The target is a bacterial NIPSNAP family protein.

Target sequence: MIYEQRTYRVGAGKAPEFLKLYEAEGLEIITKYATLIGCWTTESGPLNSVVFLWAYDDFGHRSAQRAKLAADDAWQAFVPKLLPYLVHQESVFLTPAAFSPHA

Starting minibinder sequence: SAARKRRLQRILQQIQELFEEVAAAAPADEADEEIAAFEGGLTREEQQQMERELQRIEAMLQDDEITERELERIARQLEGMMEFLAVQRRRLQ

Backbone model:
């Protein structure tokens, strides 16, 4: 298993609107290709951030699934609706420790 | 098998060449990188992770003790990486 933490920094006060749009129009699409472990908003540190944690079998599996997502017509139509909210995006790849409940 | 290992090493070389082509054309400034990341493009973090994975696979293919199960797993990973890079290359055209 490999994990990807994606952190989106959104416009000030816009996290609820971002999440509402993502849930309504994006979540069902992306979860066809990736397993959602969790989604959070930040309460301290870098504010106005939304954190997703995704799981894949390995990096090659993630690569294949991202290729399919990029080709999904509904996803292509959804992405432009989210772009106005984004200030910054980061991705971090994580390998679970043996004792992790999500290993 | 030695034949399967050599075939995968050749495929790995092809992927490395495609990766270098795609990475060299990737956007450098912050605004273009945010668009690429959002549209599923090749970000700085994805480039770094892909480099790490390709180096790991290269090292595994040098191991004389590698099993056929491990070779099968490598073959599937390389196929996924090829598919992803092919998508990125088409976006550059």
């Amino acid at each position: 298993m490999i994990y990807e933490q994606r952190t989106y920094r959104v416009g000030a006060g816009k996290a609820p609107e971002f999440l509402k749009l993502y849930e309504a129009e994006g979540l069902e699409i992306i979860t066809k290709y990736a397993t959602l472990i969790g989604c959070w908003t930040t309460e301290s540190g870098p504010l106005n951030s939304v954190v997703f944690l995704w799981a894949y079998d390995d990096f090659g599996h993630r690569s294949a699934q991202r290729a399919k997502l990029a080709a999904d017509d509904a996803w292509q139509a959804f992405v432009p609706k989210l772009l106005p909210y984004l200030v910054h995006q980061e991705s971090v790849f994580l390998t679970p420790a043996a004792f992790s409940p999500h290993a | 098998s030695a034949a399967r290992k050599r075939r995968l090493q050749r495929i790995l070389q092809q992927i490395q060449e495609l990766f270098e082509e795609v990475a060299a054309a990737a956007p450098a400034d912050e605004a273009d990188e945010e668009i690429a990341a959002f549209e599923g493009g090749l970000t700085r973090e994805e480039q770094q992770q892909m480099e790490r994975e390709l180096q790991r696979i290269e090292a595994m293919l040098q191991d004389d003790e590698i099993t056929e199960r491990e070779l099968e797993r490598i073959a599937r990973q390389l196929e996924g990486m090829m598919e992803f890079l092919a998508v990125q290359r088409r976006r550059l055209q």

All structures and binding outcomes described here are computed predictions, not measurements.

The first candidate makes two mutations in the binder, Gly40→His and Glu46→Pro. Gly40 sits in a loop that grazes the target's Arg66. Glu46, on helix 3, forms a salt bridge with target Arg62 and rests against Phe93, close to the like-charged Glu4. Together, the mutations are predicted to compromise affinity, so the starting design remains the baseline. His40 reaches target Ala70 and Trp75, but proline cannot keep the salt bridge, and two hydrogen bonds from helix 2 to the target disappear. Those losses probably outweigh the gains.

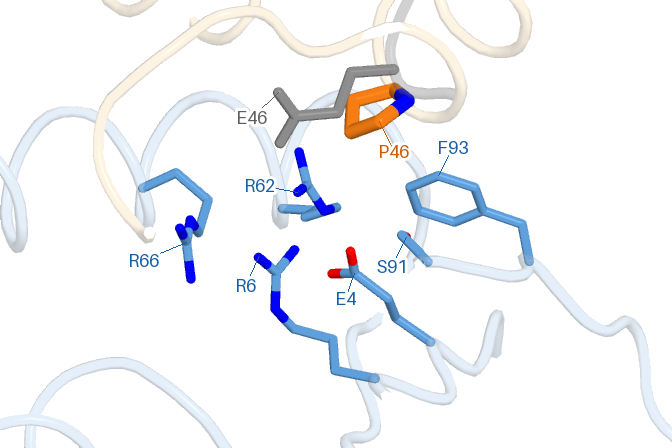
Glu46→Pro near target Glu4, Arg62 and Phe93, with the old side chain in gray, the new one in orange and target residues in blue. The close-ups each come from a single predicted structure, whose polar contacts are dashed; the text goes by what most predictions agree on, which may be fewer bonds.

Next come Phe38→Lys and Gly80→Leu. Phe38, on helix 2, nestles among the target's Tyr8, Val79, Leu82, Leu83 and Leu86, while Gly80, on helix 4, skims target Gly60, Ser63 and Ala64. This variant is predicted to be a far weaker binder than the baseline. No reliable bound structure emerges, but burying a charge in a hydrophobic patch is usually costly, and leucine may crowd the space beside helix 4.

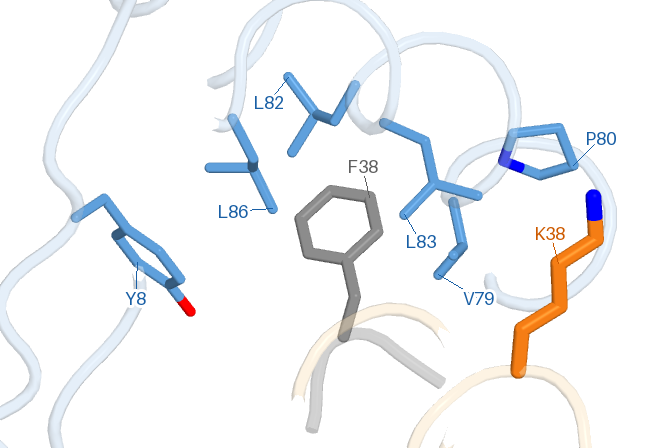
Phe38→Lys overlaid on the baseline's pose, among target Tyr8, Val79, Leu82, Leu83 and Leu86.

Gly40→Glu adds an acid to the loop near target Arg66, and Glu46→Arg reverses the charge facing target Arg62. With these mutations, the binder is expected to hold the target much less firmly. Its placement is uncertain, though a likely problem is that an attraction to Arg62 becomes a repulsion.

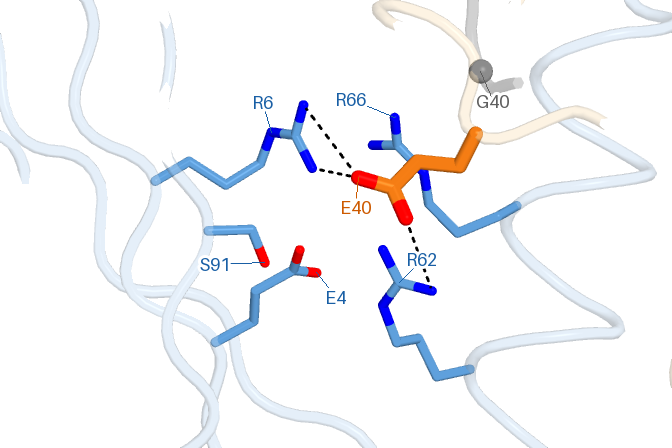
Gly40→Glu with target Glu4, Arg6, Arg62 and Arg66.

Glu46→Lys replaces the same salt-bridging acid, this time alongside Met81→Phe on helix 4, where methionine touches target Gly60. The prediction for this pair: probable impairment, and a large one. There is no dependable structure to inspect. A positive charge facing target Arg62 is again a suspect, although the rigid ring at 81 may contribute.

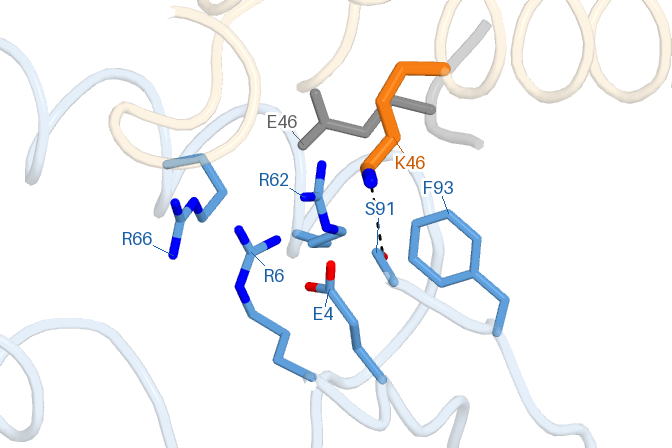
Glu46→Lys with target Glu4, Arg6, Arg62 and Phe93.

Glu30→Val and Arg91→Phe alter the edges of the interface, where Glu30 on helix 2 brushes target His88 and Arg91 on helix 4 just reaches target Ala70. The modelled variant behaves as a compromised binder. Val30 makes no lasting contact, and Phe91 engages Ala70 no more than arginine did. The pair seems to give up polar surface without burying anything in return.

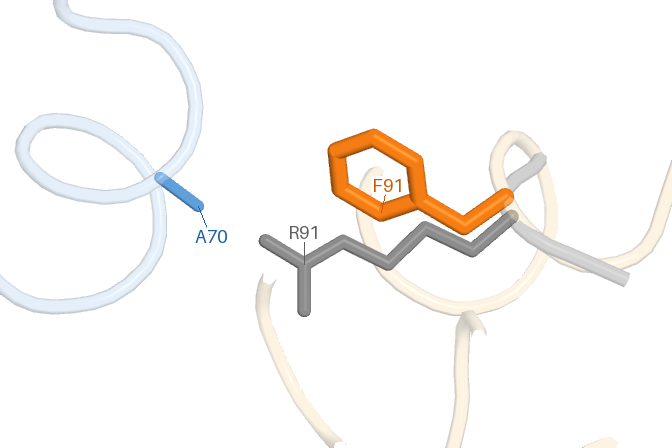
Arg91→Phe beside target Ala70.

Another candidate combines Glu53→Arg with Gly80→Phe. Glu53, on helix 3, lies against target Phe59, and Gly80 faces the same target helix. These mutations are predicted to compromise affinity severely. The binder finds no convincing position, perhaps because a ring in place of glycine keeps helix 4 from approaching closely, though arginine could share the blame.

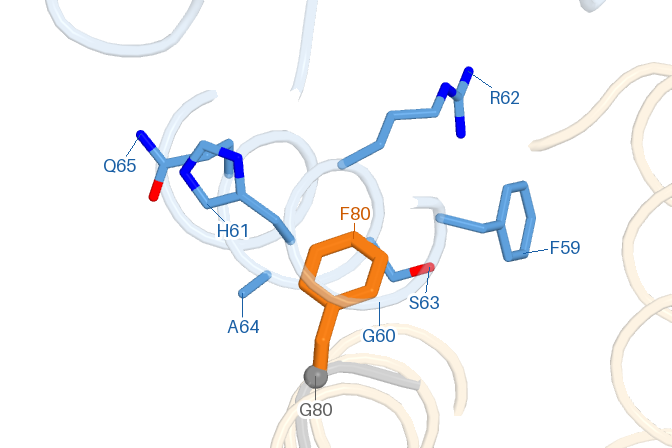
Gly80→Phe overlaid on the baseline's pose, with target Phe59, Gly60, Ser63 and Ala64.

Glu46→Tyr and Gly80→Trp put aromatic rings at the salt bridge to target Arg62 and opposite target Gly60, Ser63 and Ala64. This variant is computed to be a much weaker binder than the baseline. Its contacts cannot be assigned with confidence, but a lost charge pair and crowding at 80 are both plausible causes.

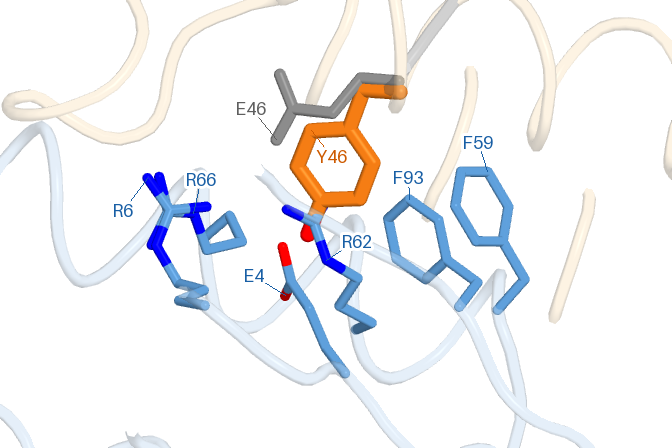
Glu46→Tyr overlaid on the baseline's pose, with target Glu4, Phe59, Arg62 and Phe93.

Glu34→Leu, Phe84→Trp and Val87→Thr arrive together. Glu34, on helix 2, hydrogen-bonds to target His88 and the backbone of Gln89. On helix 4, Phe84 leans on target Ser63 and Arg66, and Val87 on target Ala67. With all three mutations, the binder is predicted to hold the target about as firmly, and the baseline stays. Leu34 keeps both neighbors without the hydrogen bonds, while Trp84 extends to Ala67 and Thr87 loosens from it. Gains and losses may cancel.

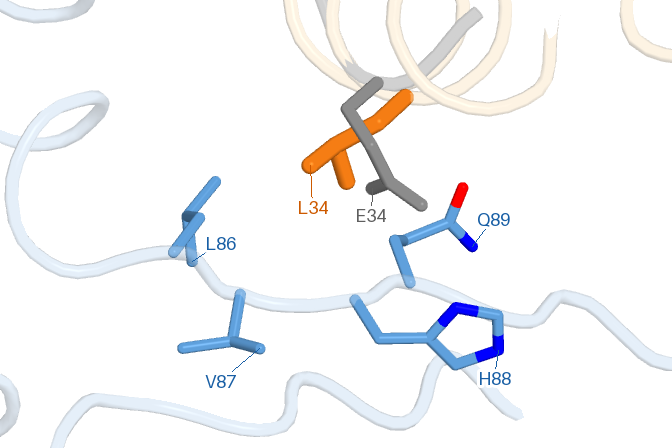
Glu34→Leu beside target Leu86, Val87, His88 and Gln89.

Glu34→Ile and Phe84→His revisit two of those sites, the acid bonded to target His88 and Gln89 and the ring against target Ser63 and Arg66. The computed verdict: probable improvement. Ile34 settles against target Leu86 and Gln89, and His84 keeps the old ring's partners. Binder Glu30 now hydrogen-bonds to His88, and the backbone of binder Ala37 switches from target Arg6 to Arg66. Isoleucine may suit the edge of the hydrophobic patch, and histidine its polar neighbors, but their effects cannot be separated. Both enter the new baseline.

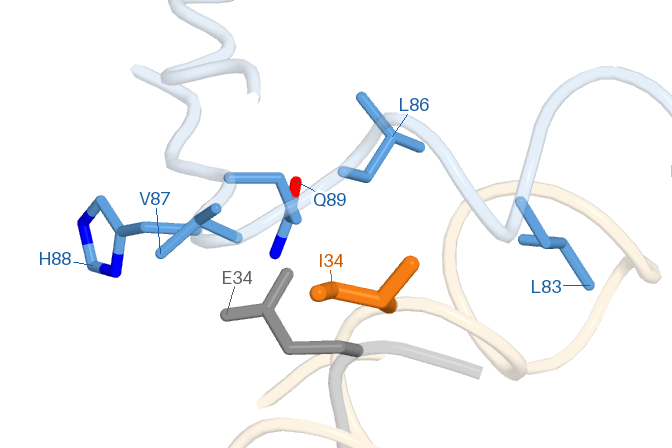
Glu34→Ile with target Leu83, Leu86, His88 and Gln89.

Ile34→Val and Phe38→Ile trim two side chains on helix 2. Ile34 touches target Leu86 and Gln89, while Phe38 fills the patch around target Val79 and now also contacts Trp75. In the prediction, this variant behaves as a binder roughly equivalent to the baseline, and it is not kept. Ile38 retains all of the ring's partners and Val34 adds target His88, suggesting that the patch does not require an aromatic residue.

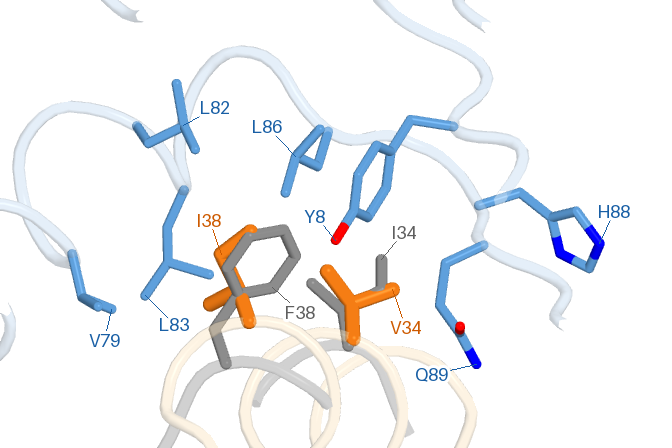
Phe38→Ile and Ile34→Val with target Tyr8, Val79, Leu83, Leu86, His88 and Gln89.

Met50→Ile and Glu53→Asp change two helix 3 residues that both rest on target Phe59. The mutations are predicted to cut affinity sharply. No trustworthy complex results, but both replacements are shorter and less favorable in a helix, so they may fail to cradle that ring.

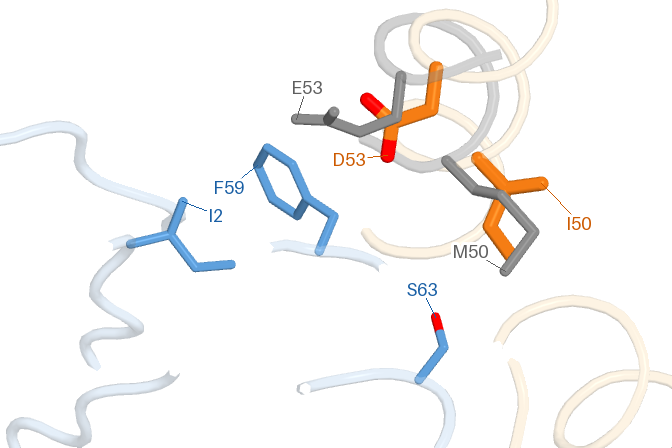
Glu53→Asp and Met50→Ile with target Ile2, Phe59 and Ser63.

The next candidate carries Phe38→Val, Met81→Ile and Arg91→Met. In the baseline, Phe38 occupies the hydrophobic patch, Met81 touches target Phe59 and Gly60, and Arg91 has no stable partner on the target. This variant is predicted to be a stronger binder, and all three mutations carry forward. Val38 keeps target Tyr8, Val79 and Leu83, plus a backbone hydrogen bond to Trp75. Ile81 holds on to Phe59, and Met91 stays unengaged. Binder Ile34, Ile35 and His84 gain contacts with target Val87, Leu83 and Ala67, respectively, so the more compact side chains may let the helices seat better.

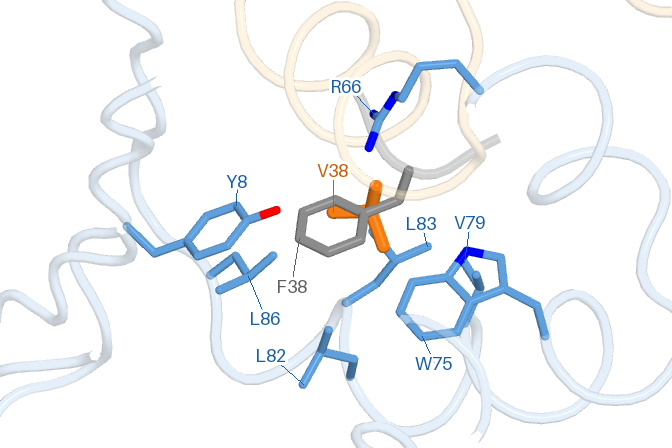
Phe38→Val among target Tyr8, Trp75, Val79, Leu82, Leu83 and Leu86.

Glu53→Arg and Val87→Pro replace binder residues that touch target Phe59 and Ala67, respectively. With this pair, the binder is expected to hold the target far less firmly, and its bound position is unresolved. Proline probably disrupts helix 4, although Arg53 has now appeared in two large predicted losses.

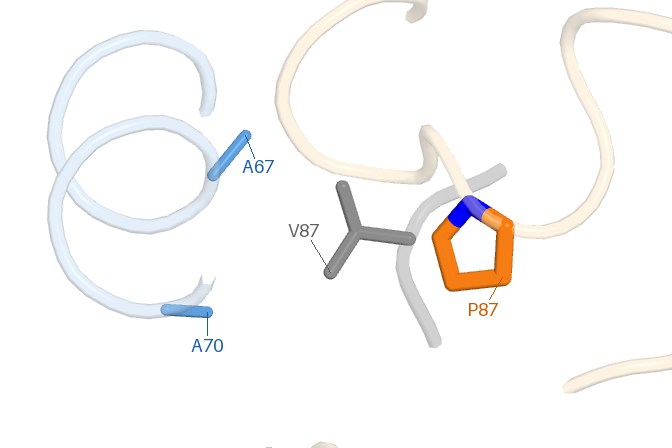
Val87→Pro overlaid on the baseline's pose, with target Ala67 and Ala70.

Glu39→Ser and Glu46→Asp shorten two side chains. Glu39, on helix 2, only grazes target Leu69, Ala70, Trp75 and Val79. Glu46 now forms salt bridges with target Arg6 and Arg62 and lies against Phe93. The predicted effect on binding: probable improvement, so both join the baseline. The Ser39 backbone hydrogen-bonds to target Gln76, Asp46 keeps the Arg62 bridge but not the one to Arg6, and binder Glu45 takes up contact with Phe93. Either mutation could drive the gain, but unlike the earlier replacements at 46, aspartate preserves the negative charge.

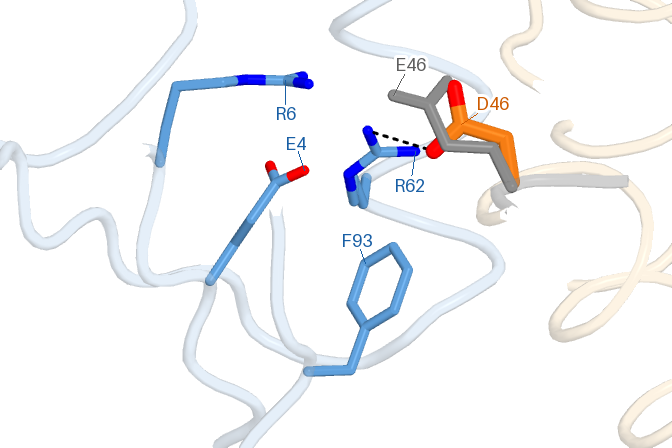
Glu46→Asp with target Glu4, Arg6, Arg62 and Phe93.

Glu53→Tyr and Gly80→Lys enlarge the residue against target Phe59 and the one skimming target Gly60, Ser63 and Ala64. As modelled, the variant behaves as a compromised binder. Tyr53 still meets Phe59, and Lys80 lies along Gly60 and Ala64. Binder Gln77 gains a hydrogen bond to target Asp58 but leaves Gly60, and His84 loses target Arg66. Flexible lysine may fit here only by nudging helix 4 aside.

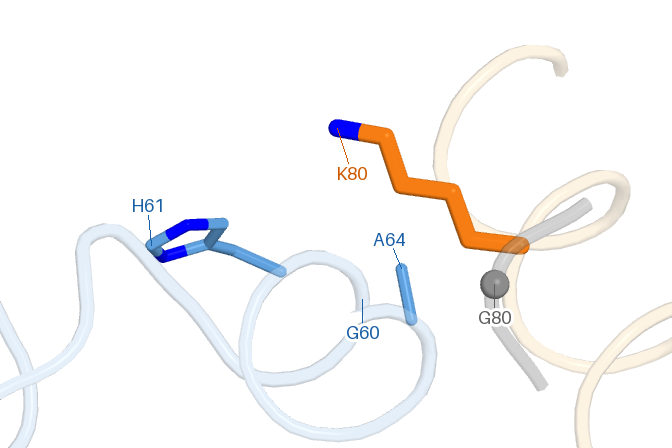
Gly80→Lys beside target Gly60, His61 and Ala64.

Ile57→Leu changes a helix 3 residue with no persistent target contact, and Glu83→Phe a helix 4 residue that lightly touches target Ala64 and Ala67. The mutations are predicted to leave affinity about the same, and neither is kept. Leu57 stays out of the interface, while Phe83 covers target Ala64, Ala67 and Lys68. Binder Glu45 slips off target Phe93, which may offset the added contact.

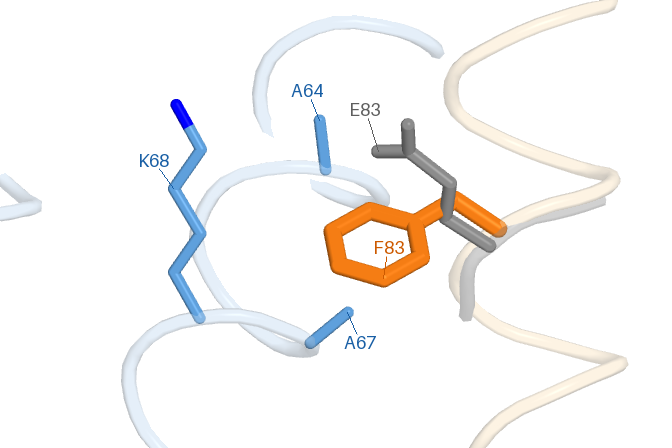
Glu83→Phe with target Ala64, Ala67 and Lys68.

Ile34→Leu reshapes the side chain now against target Leu86, His88 and Gln89, and Glu83→Ile replaces the acid near target Ala64 and Ala67. With both, the binder is expected to hold the target about as firmly, so the baseline stands. Leu34 has the same partners and Ile83 hardly reaches Ala67, which fits a largely unchanged interface.

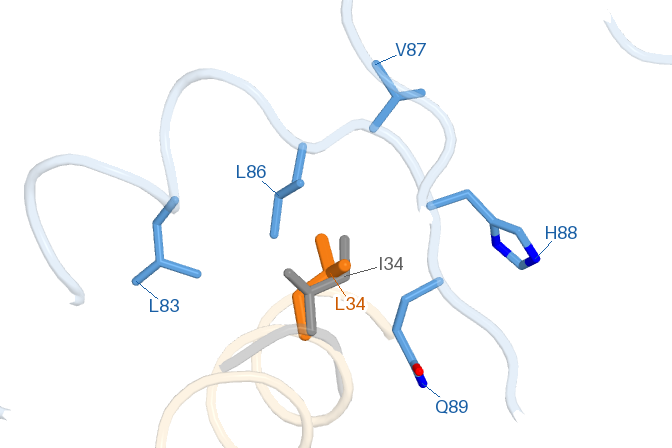
Ile34→Leu with target Leu83, Leu86, His88 and Gln89.

Glu30→Tyr and Ala37→His add rings to helix 2. Glu30 hydrogen-bonds to target His88, while Ala37 touches target Gln89 and bonds through its backbone to Arg66. The prediction here: probable impairment. Tyr30 keeps the His88 bond, and His37 adds hydrogen bonds to target Arg6 and Gln89. However, binder Ile34 loses His88 and Gln89, and Val38 loses target Tyr8. The new bonds seem to come at the expense of neighboring packing.

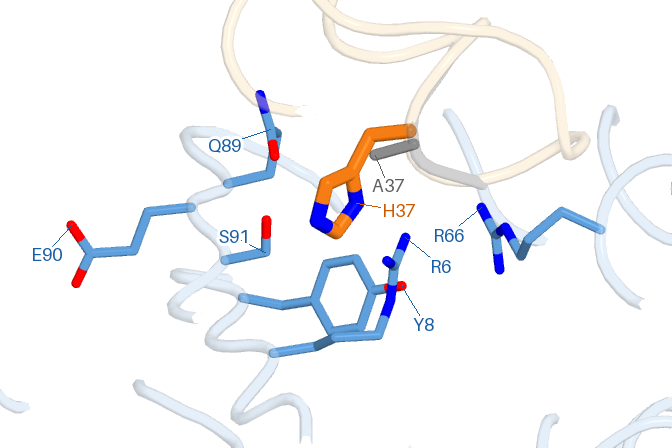
Ala37→His with target Arg6, Tyr8, Arg66 and Gln89.

The best design overall carries Glu34→Ile, Phe38→Val, Glu39→Ser, Glu46→Asp, Met81→Ile, Phe84→His and Arg91→Met. It is predicted to bind far better than the starting design, through a confidently modelled interface.

Final sequence: SAARKRRLQRILQQIQELFEEVAAAAPADEADEIIAAVSGGLTREDQQQMERELQRIEAMLQDDEITERELERIARQLEGIMEHLAVQRRMLQ

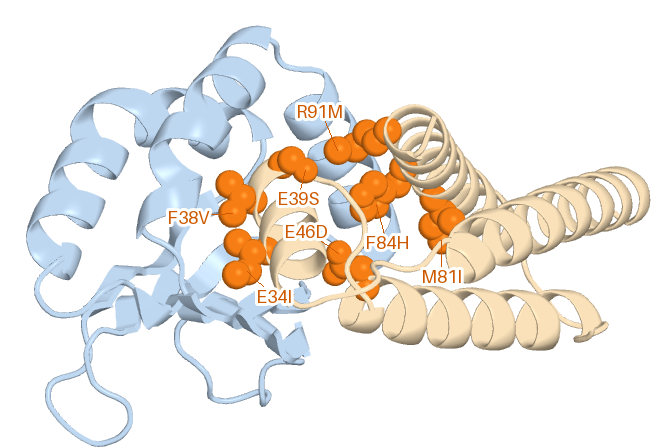
The whole final complex, with the target in pale blue, the binder in pale orange and side chains that differ from the start as orange spheres.

Against this target, the predictions favor compact hydrophobic side chains on binder helix 2. Position 38 meets target Tyr8, Val79 and Leu83, where valine is enough. Position 34 lies by target Leu86, His88 and Gln89, where candidates with valine or leucine fare about as well as their isoleucine baselines. Hydrogen bonds from binder Glu30 and the backbone of residues 37 to 39 surround this patch.

On helix 3, they favor an acid at 46 to pair with target Arg62, and the long side chains of Gln49, Met50 and Glu53 around target Phe59, joined by Ile81 from helix 4. That helix does best with glycine at 80, histidine at 84 against target Ser63 and Arg66, and valine at 87 against target Ala67.

The predictions disfavor candidates that put a charge at 38, remove the acid at 46, replace Gly40 or Glu53, add bulk at 37 or 80, or place proline in helix 4. Because every candidate combines mutations, these preferences for single positions remain inferences. Added contacts alone are not enough: the favored designs also keep the hydrophobic patch filled, the Arg62 salt bridge intact and Phe59 surrounded.